The target was NADH-quinone reductase from Gammaproteobacteria.

Target sequence: MNLQIISLEGQTYLVNTIDENGVHPLEDRNKRPMQFHCLEEIKDYLNPRAYDEVWLEQRTPYEEMCGLGDDTGPLRVQLHWS

Starting antibody Fv, numbered sequentially along each chain: VH: QVQLQESGPGLVKPSETLSLTCTVSGFSVSDYGKHWVRQAPGKGLEWLGVIYYSGYTYYNTPFTSRLTISVDTSKNQFSLKLSSVTAADTAVYYCARRMNGEFDHWGQGTLVTVSS VL: EIVLTQSPDFQSVTPKEKVTITCRASQSVGNYLHWYQQKPDQSPKLLIKHVSELESGIPSRFSGSGSGTDFTLTINSLEAEDAATYYCQQGSPSPATFGQGTKLEIK

Structure prediction before any mutation:
Amino acid sequence: MNLQIISLEGQTYLVNTIDENGVHPLEDRNKRPMQFHCLEEIKDYLNPRAYDEVWLEQRTPYEEMCGLGDDTGPLRVQLHWS
Amino acid sequence: QVQLQESGPGLVKPSETLSLTCTVSGFSVSDYGKHWVRQAPGKGLEWLGVIYYSGYTYYNTPFTSRLTISVDTSKNQFSLKLSSVTAADTAVYYCARRMNGEFDHWGQGTLVTVSS
Amino acid sequence: EIVLTQSPDFQSVTPKEKVTITCRASQSVGNYLHWYQQKPDQSPKLLIKHVSELESGIPSRFSGSGSGTDFTLTINSLEAEDAATYYCQQGSPSPATFGQGTKLEIK
Repeated sequence: MNLQIISLEGQTYLVNTIDENGVHPLEDRNKRPMQFHCLEEIKDYLNPRAYDEVWLEQRTPYEEMCGLGDDTGPLRVQLHWS
Repeated sequence: QVQLQESGPGLVKPSETLSLTCTVSGFSVSDYGKHWVRQAPGKGLEWLGVIYYSGYTYYNTPFTSRLTISVDTSKNQFSLKLSSVTAADTAVYYCARRMNGEFDHWGQGTLVTVSS
Repeated sequence: EIVLTQSPDFQSVTPKEKVTITCRASQSVGNYLHWYQQKPDQSPKLLIKHVSELESGIPSRFSGSGSGTDFTLTINSLEAEDAATYYCQQGSPSPATFGQGTKLEIK
């Protein structure tokens, strides 16, 4: 199971888990995607070491609006949290 | 191996500023949320706030006007300042690390007494 | 803000008895509910994480259960060393909140 962290404009982050069944947004109790302000806040909520790989992706407003997967190829960096 | 240790004056006069430092070893302050929690004598735990390396802070509502948390990554330390203290601010102050929802490591705590 | 209410506030107990402490949340916290033990003049110690998961080194006489808004800490056969104050804590992102505490004393 992998972790995908999506960086949006305005210093907002979303988190997905990725397994053999697809991409699963991390949601609050109201089924809304949880929003985070920085990477360390995500660690307050979950342990990145429990995942095989952790990826940080930058997403533009256009990609967010249109839901394009890899049409332009996201900027991705693998994170190595200690 | 992970350790947090509070330090600072144990006595502060009313209306002055309470100032504490947490020294961290075994992890980098840039990698985790840095929290302060206090406990008045004979009372329960009260979460004060958090700072992240990005500069984002979140302070518990009663303290938003008086609390400042800061970080010094070069010393692997983070600090708390609470202004305009009263006797109600007398407590044991803890620094703590949070991961996966829980506070897994705590400092020993330091008693700060506010007394005229 | 999520408020956690513990019950009872205080209990005087006999060794070897079963002790139950409850924690009620003002709104659902899912499984992000943790328990701490605090002995006099010590910092809190993580006891149970995510409702029922014992922290390493914690005796098996401790157990946790519950879901949503209602949670329970159980000490199956109390020992003298278990005299302490117990706190629940919700594990959602900021702000973190703690229950008011439950103090156990040995008769």

All structures and outcomes here were predicted by computer, with nothing measured in the lab.

The first variant carried H:M99I in CDR-H3 (H: marks the heavy chain, L: the light chain, and target residues have no prefix). H:Met99 only grazed Lys43 and Asp44. Predicted binding was about the same, so the starting design was kept. Isoleucine brushed those residues and Ser82, suggesting that one loose contact had replaced another.

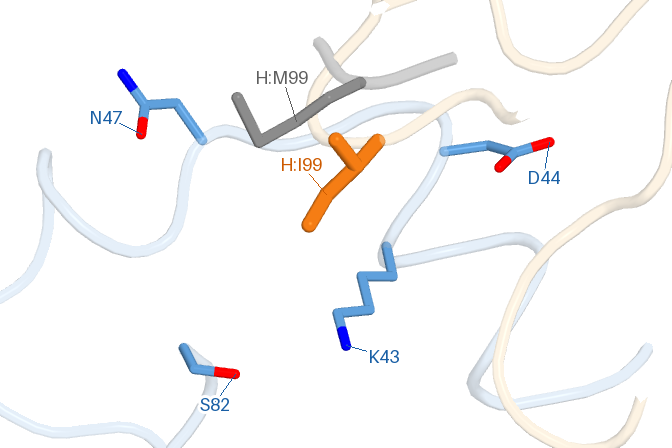
H:M99I is shown with the old side chain in gray, the new one in orange, and target residues Lys43, Asp44, Asn47 and Ser82 in blue. The close-ups each come from a single predicted structure, whose polar contacts are dashed; only those that persist from model to model count as bonds in the text.

In CDR-L3, L:P93D replaced a proline that rested against Tyr45. The ranking hardly moved, and the mutation was not kept. The aspartate formed a salt bridge with Arg29, and L:Ser94 gained a hydrogen bond to Tyr45, but these gains may only have offset the lost proline packing.

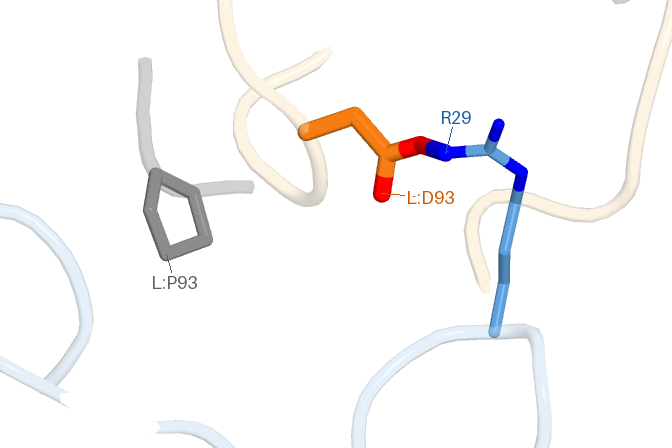
L:P93D is shown with target Arg29, the old binder laid onto the new pose.

L:Y32R changed a CDR-L1 tyrosine that also lay against Tyr45. Computed binding went up, making this the best design so far. Arginine preserved the packing and added hydrogen bonds to the backbone and side chain of Tyr45. It probably suited the site because its long stem can lie along a ring while its tip donates hydrogen bonds.

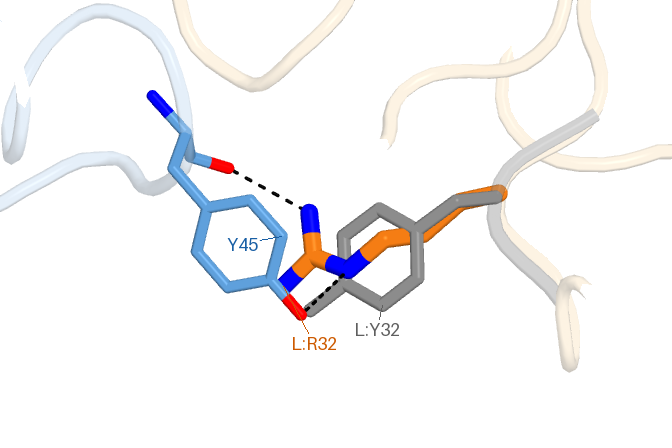
L:Y32R is shown beside target Tyr45.

With L:Y32R carried forward, H:Y56R replaced the CDR-H2 tyrosine that leaned on His37. The modelled interaction got far weaker, and the tyrosine stayed. The binder could not be placed reliably, so the new contacts were unknown. An aromatic ring may fit against this histidine better than a flexible, positively charged side chain does.

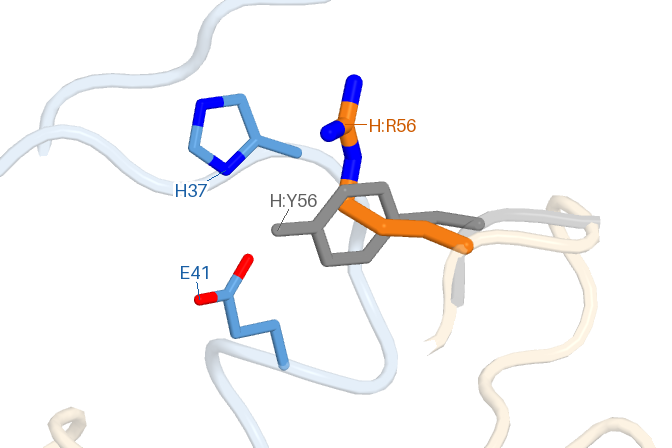
H:Y56R is shown with target His37 and Glu41.

H:N100E altered a CDR-H3 asparagine that made backbone-to-backbone hydrogen bonds with Lys43 and Asp44, packed against Leu46 and Asn47, and hydrogen-bonded to the Asn47 backbone. This variant ranked far lower and was dropped. No dependable pose emerged. Glutamate is longer, and its side chain cannot donate a hydrogen bond, which plausibly made it a poor partner for the target's backbone.

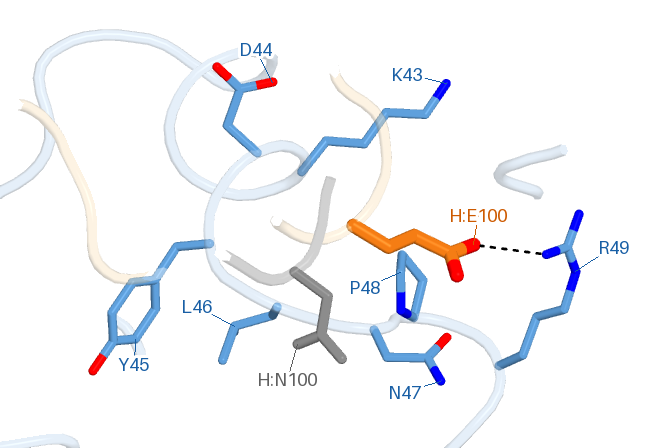
H:N100E is shown along the target stretch from Lys43 to Arg49.

Next door, H:G101Y put a ring on a glycine whose backbone bonded to that of Asp44. The mutation was predicted to diminish binding sharply and was set aside. The binding geometry became uncertain. Such a close approach between main chains probably left no room for a bulky side chain.

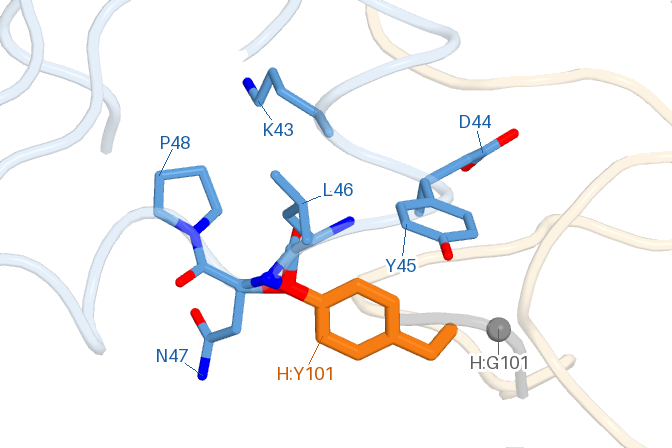
H:G101Y is shown with the target stretch from Lys43 to Pro48.

In CDR-H1, H:G33N changed a glycine that had only marginal contact with Asp44. Computed binding went down steeply, so glycine was retained. There was no trustworthy pose to inspect, but crowding was a likely cause: a glycine can matter for the space it leaves or the backbone shape it allows.

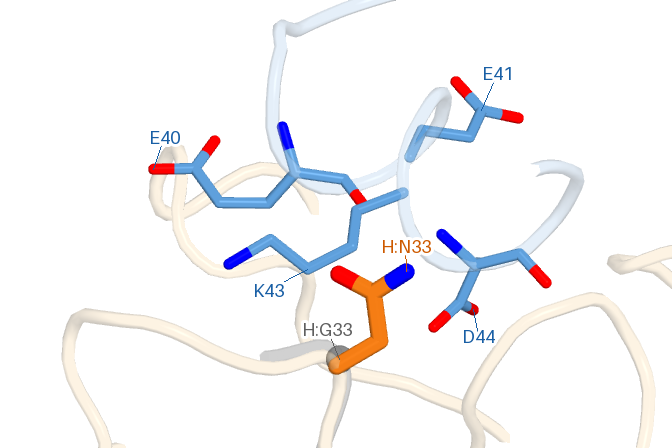
H:G33N is laid onto the earlier design's pose, with target Glu40, Glu41, Lys43 and Asp44.

L:G91K introduced lysine at a CDR-L3 glycine that just reached Tyr45. Predicted binding was much weaker, and the variant was discarded. Its placement on the target was unresolved. A long, charged side chain may have been hard to accommodate here, even with the acidic Asp44 in the vicinity.

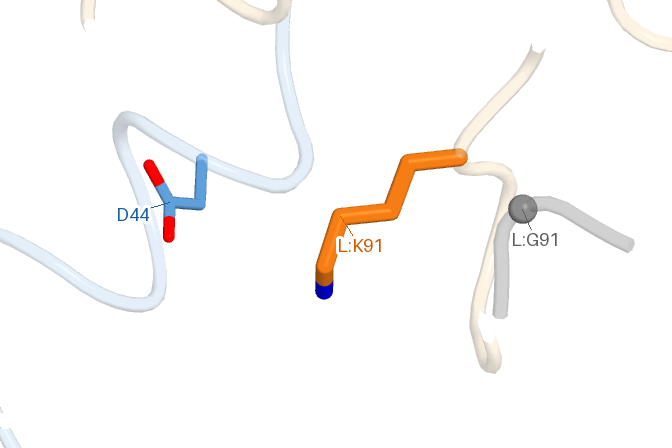
L:G91K is shown with target Asp44.

H:Y53S shortened a CDR-H2 tyrosine that, in the best design so far, only skimmed Glu40. The variant ranked higher and took over that role, now with L:Y32R + H:Y53S. Serine hydrogen-bonded to Glu40 through both its backbone and its side chain, and H:Met99 settled against Lys43. A hydroxyl close to the main chain was probably better placed for this carboxylate than one at the far end of a ring.

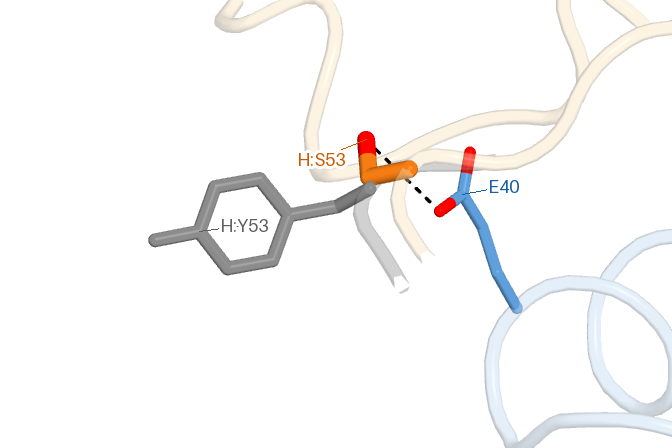
H:Y53S is shown beside target Glu40.

In the same loop, H:I51V trimmed an isoleucine that had no consistent contact with the target. Computed binding stayed about level, and the mutation was not adopted. Valine also stayed clear of the target, which may explain the tolerance. H:Gly33 gained a backbone hydrogen bond to Asp44 without evident benefit.

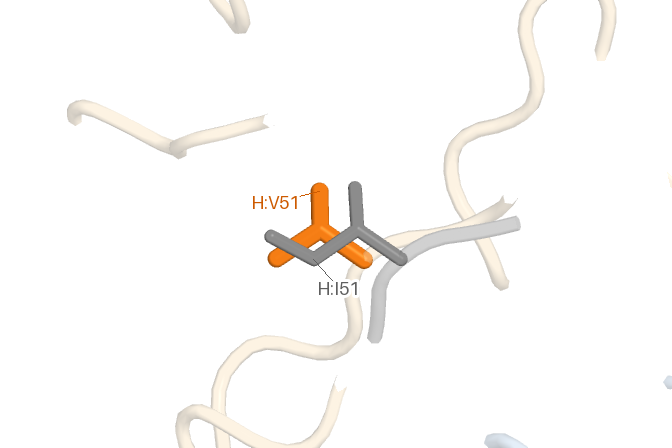
H:I51V is shown with no target residue close enough to draw.

L:R32I replaced the CDR-L1 arginine that both packed against Tyr45 and hydrogen-bonded to it. The modelled interaction got weaker, so arginine remained. Isoleucine kept the packing but lost the hydrogen bonds, and H:Met99 no longer rested on Lys43. Since tyrosine, isoleucine and arginine all packed here, arginine's advantage seemed to come from its polar tip.

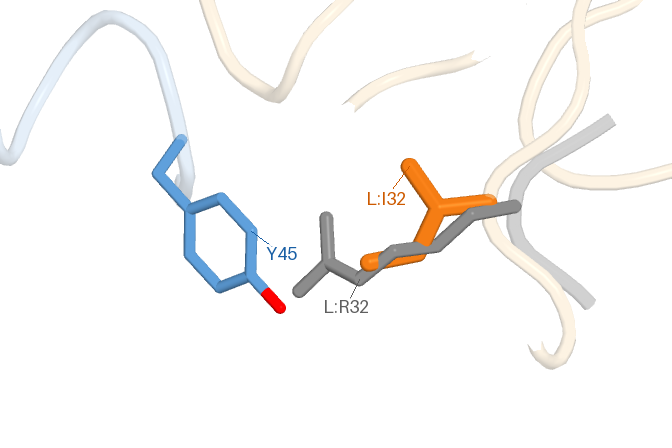
L:R32I is shown beside target Tyr45.

H:G33Q returned to the CDR-H1 glycine, which now lightly touched Glu40. The variant ranked far lower and was not kept. As with asparagine, no reliable complex was obtained, supporting the idea that this position had little room for a side chain.

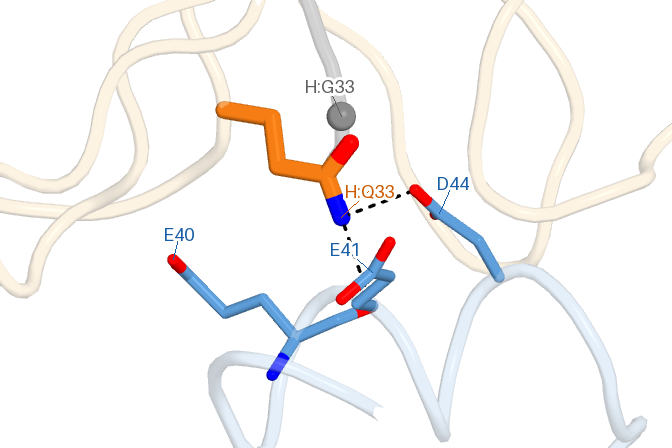
H:G33Q is shown with target Glu40, Glu41 and Asp44.

H:M99G removed the CDR-H3 side chain that lay against Lys43. Computed binding went down, and methionine was retained. Glycine made only glancing contact with Lys43 and Asp44. H:Asn100 gained packing against Pro48 but lost its hydrogen bonds to the Asp44 and Asn47 backbones, while L:Lys49 came close to the target's like-charged Arg49. Lost packing and added flexibility probably let the loop shift.

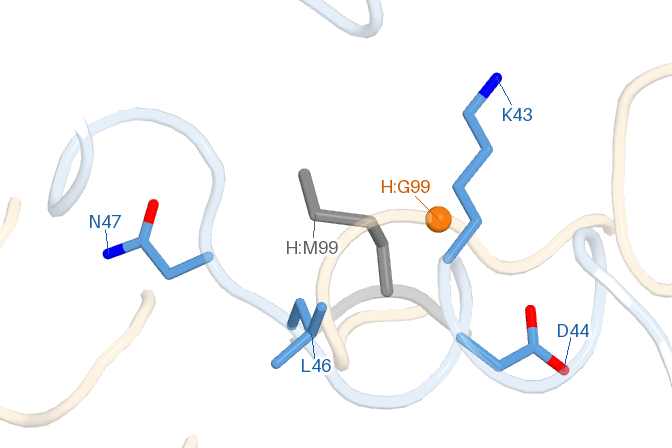
H:M99G is shown with target Lys43, Asp44, Leu46 and Asn47.

H:Y52L changed a CDR-H2 tyrosine that lay across Cys38 and the helical residues Glu40, Glu41 and Asp44, with a hydrogen bond to Asp44. The modelled interaction got much weaker, and tyrosine was kept. The new pose was too uncertain to interpret. Leucine probably could not cover the same surface, and it has no hydroxyl to offer Asp44.

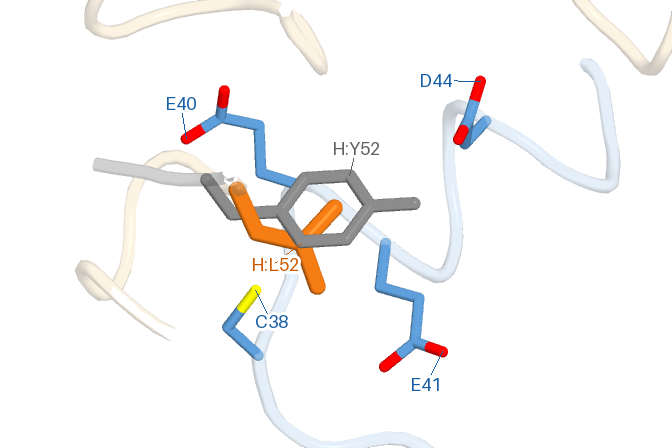
H:Y52L is laid onto the earlier design's pose, with target Cys38, Glu40, Glu41 and Asp44.

H:M99E exchanged the CDR-H3 methionine, still against Lys43, for an acid of similar length. Predicted binding was essentially unchanged, so methionine stayed again. Glutamate maintained the Lys43 packing and formed a salt bridge with Arg49. The cost of taking charged groups out of water may have cancelled that gain, and having a side chain here seemed to matter more than its polarity.

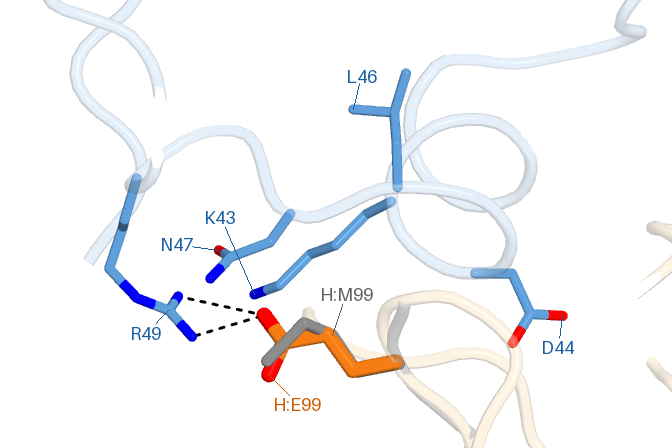
H:M99E is shown with target Lys43, Asp44, Leu46, Asn47 and Arg49.

L:P93D was tried again, now on top of L:Y32R + H:Y53S, where the CDR-L3 proline rested against Met34 and Tyr45. It was predicted to boost binding and gave the best design so far. Aspartate again formed a salt bridge with Arg29, which also gained a hydrogen bond with the L:Ser28 backbone and lost one with L:Gln27. The same bridge had brought no net gain earlier, so it did not explain the result alone. Perhaps the proline's packing was easier to spare once L:Arg32 held Tyr45.

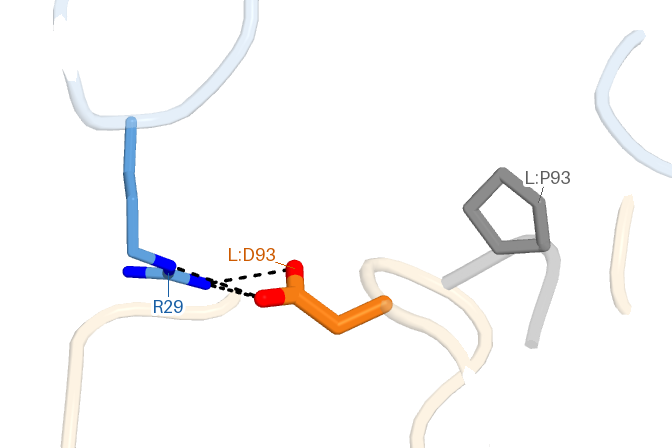
L:P93D is shown with target Arg29, the old binder laid onto the new pose.

The best design overall carried L:Y32R + H:Y53S + L:P93D. It ranked far higher than the start, and its interface was predicted with confidence.

Final sequence: VH: QVQLQESGPGLVKPSETLSLTCTVSGFSVSDYGKHWVRQAPGKGLEWLGVIYSSGYTYYNTPFTSRLTISVDTSKNQFSLKLSSVTAADTAVYYCARRMNGEFDHWGQGTLVTVSS VL: EIVLTQSPDFQSVTPKEKVTITCRASQSVGNRLHWYQQKPDQSPKLLIKHVSELESGIPSRFSGSGSGTDFTLTINSLEAEDAATYYCQQGSDSPATFGQGTKLEIK

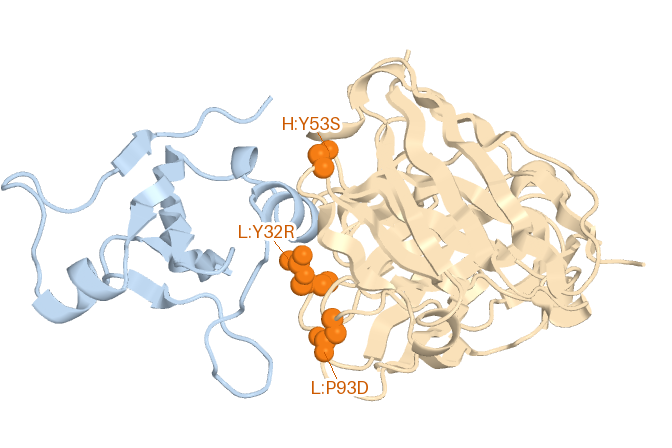
The whole final complex is shown with the target in pale blue, the binder in pale orange, and the side chains of L:Y32R + H:Y53S + L:P93D as orange spheres.

The predictions favored a heavy chain gathered around the target's helical residues Glu40, Lys43 and Asp44. In the final model, Asp44 took hydrogen bonds from H:His35 and H:Tyr52, a salt bridge from H:Arg98, and backbone bonds from H:Asn100 and H:Gly101. Glu40 paired with H:Lys34 and the small hydroxyl side chain of H:Ser53. Tyrosine was preferred at H:52 and at H:56 beside His37, as was asparagine at H:100, though only one alternative was tried at each. H:99, next to Lys43, accepted methionine, isoleucine or glutamate.

On the light chain, the predictions favored arginine at L:32, able both to pack against Tyr45 and to hydrogen-bond to it, and aspartate at L:93 facing Arg29 once the other two mutations were present. They argued against adding bulk at H:Gly33, H:Gly101 or L:Gly91, removing the side chain at H:99, placing arginine at H:56 or glutamate at H:100, and trading the hydrogen-bonding side chains at H:52 or L:32 for purely hydrophobic ones.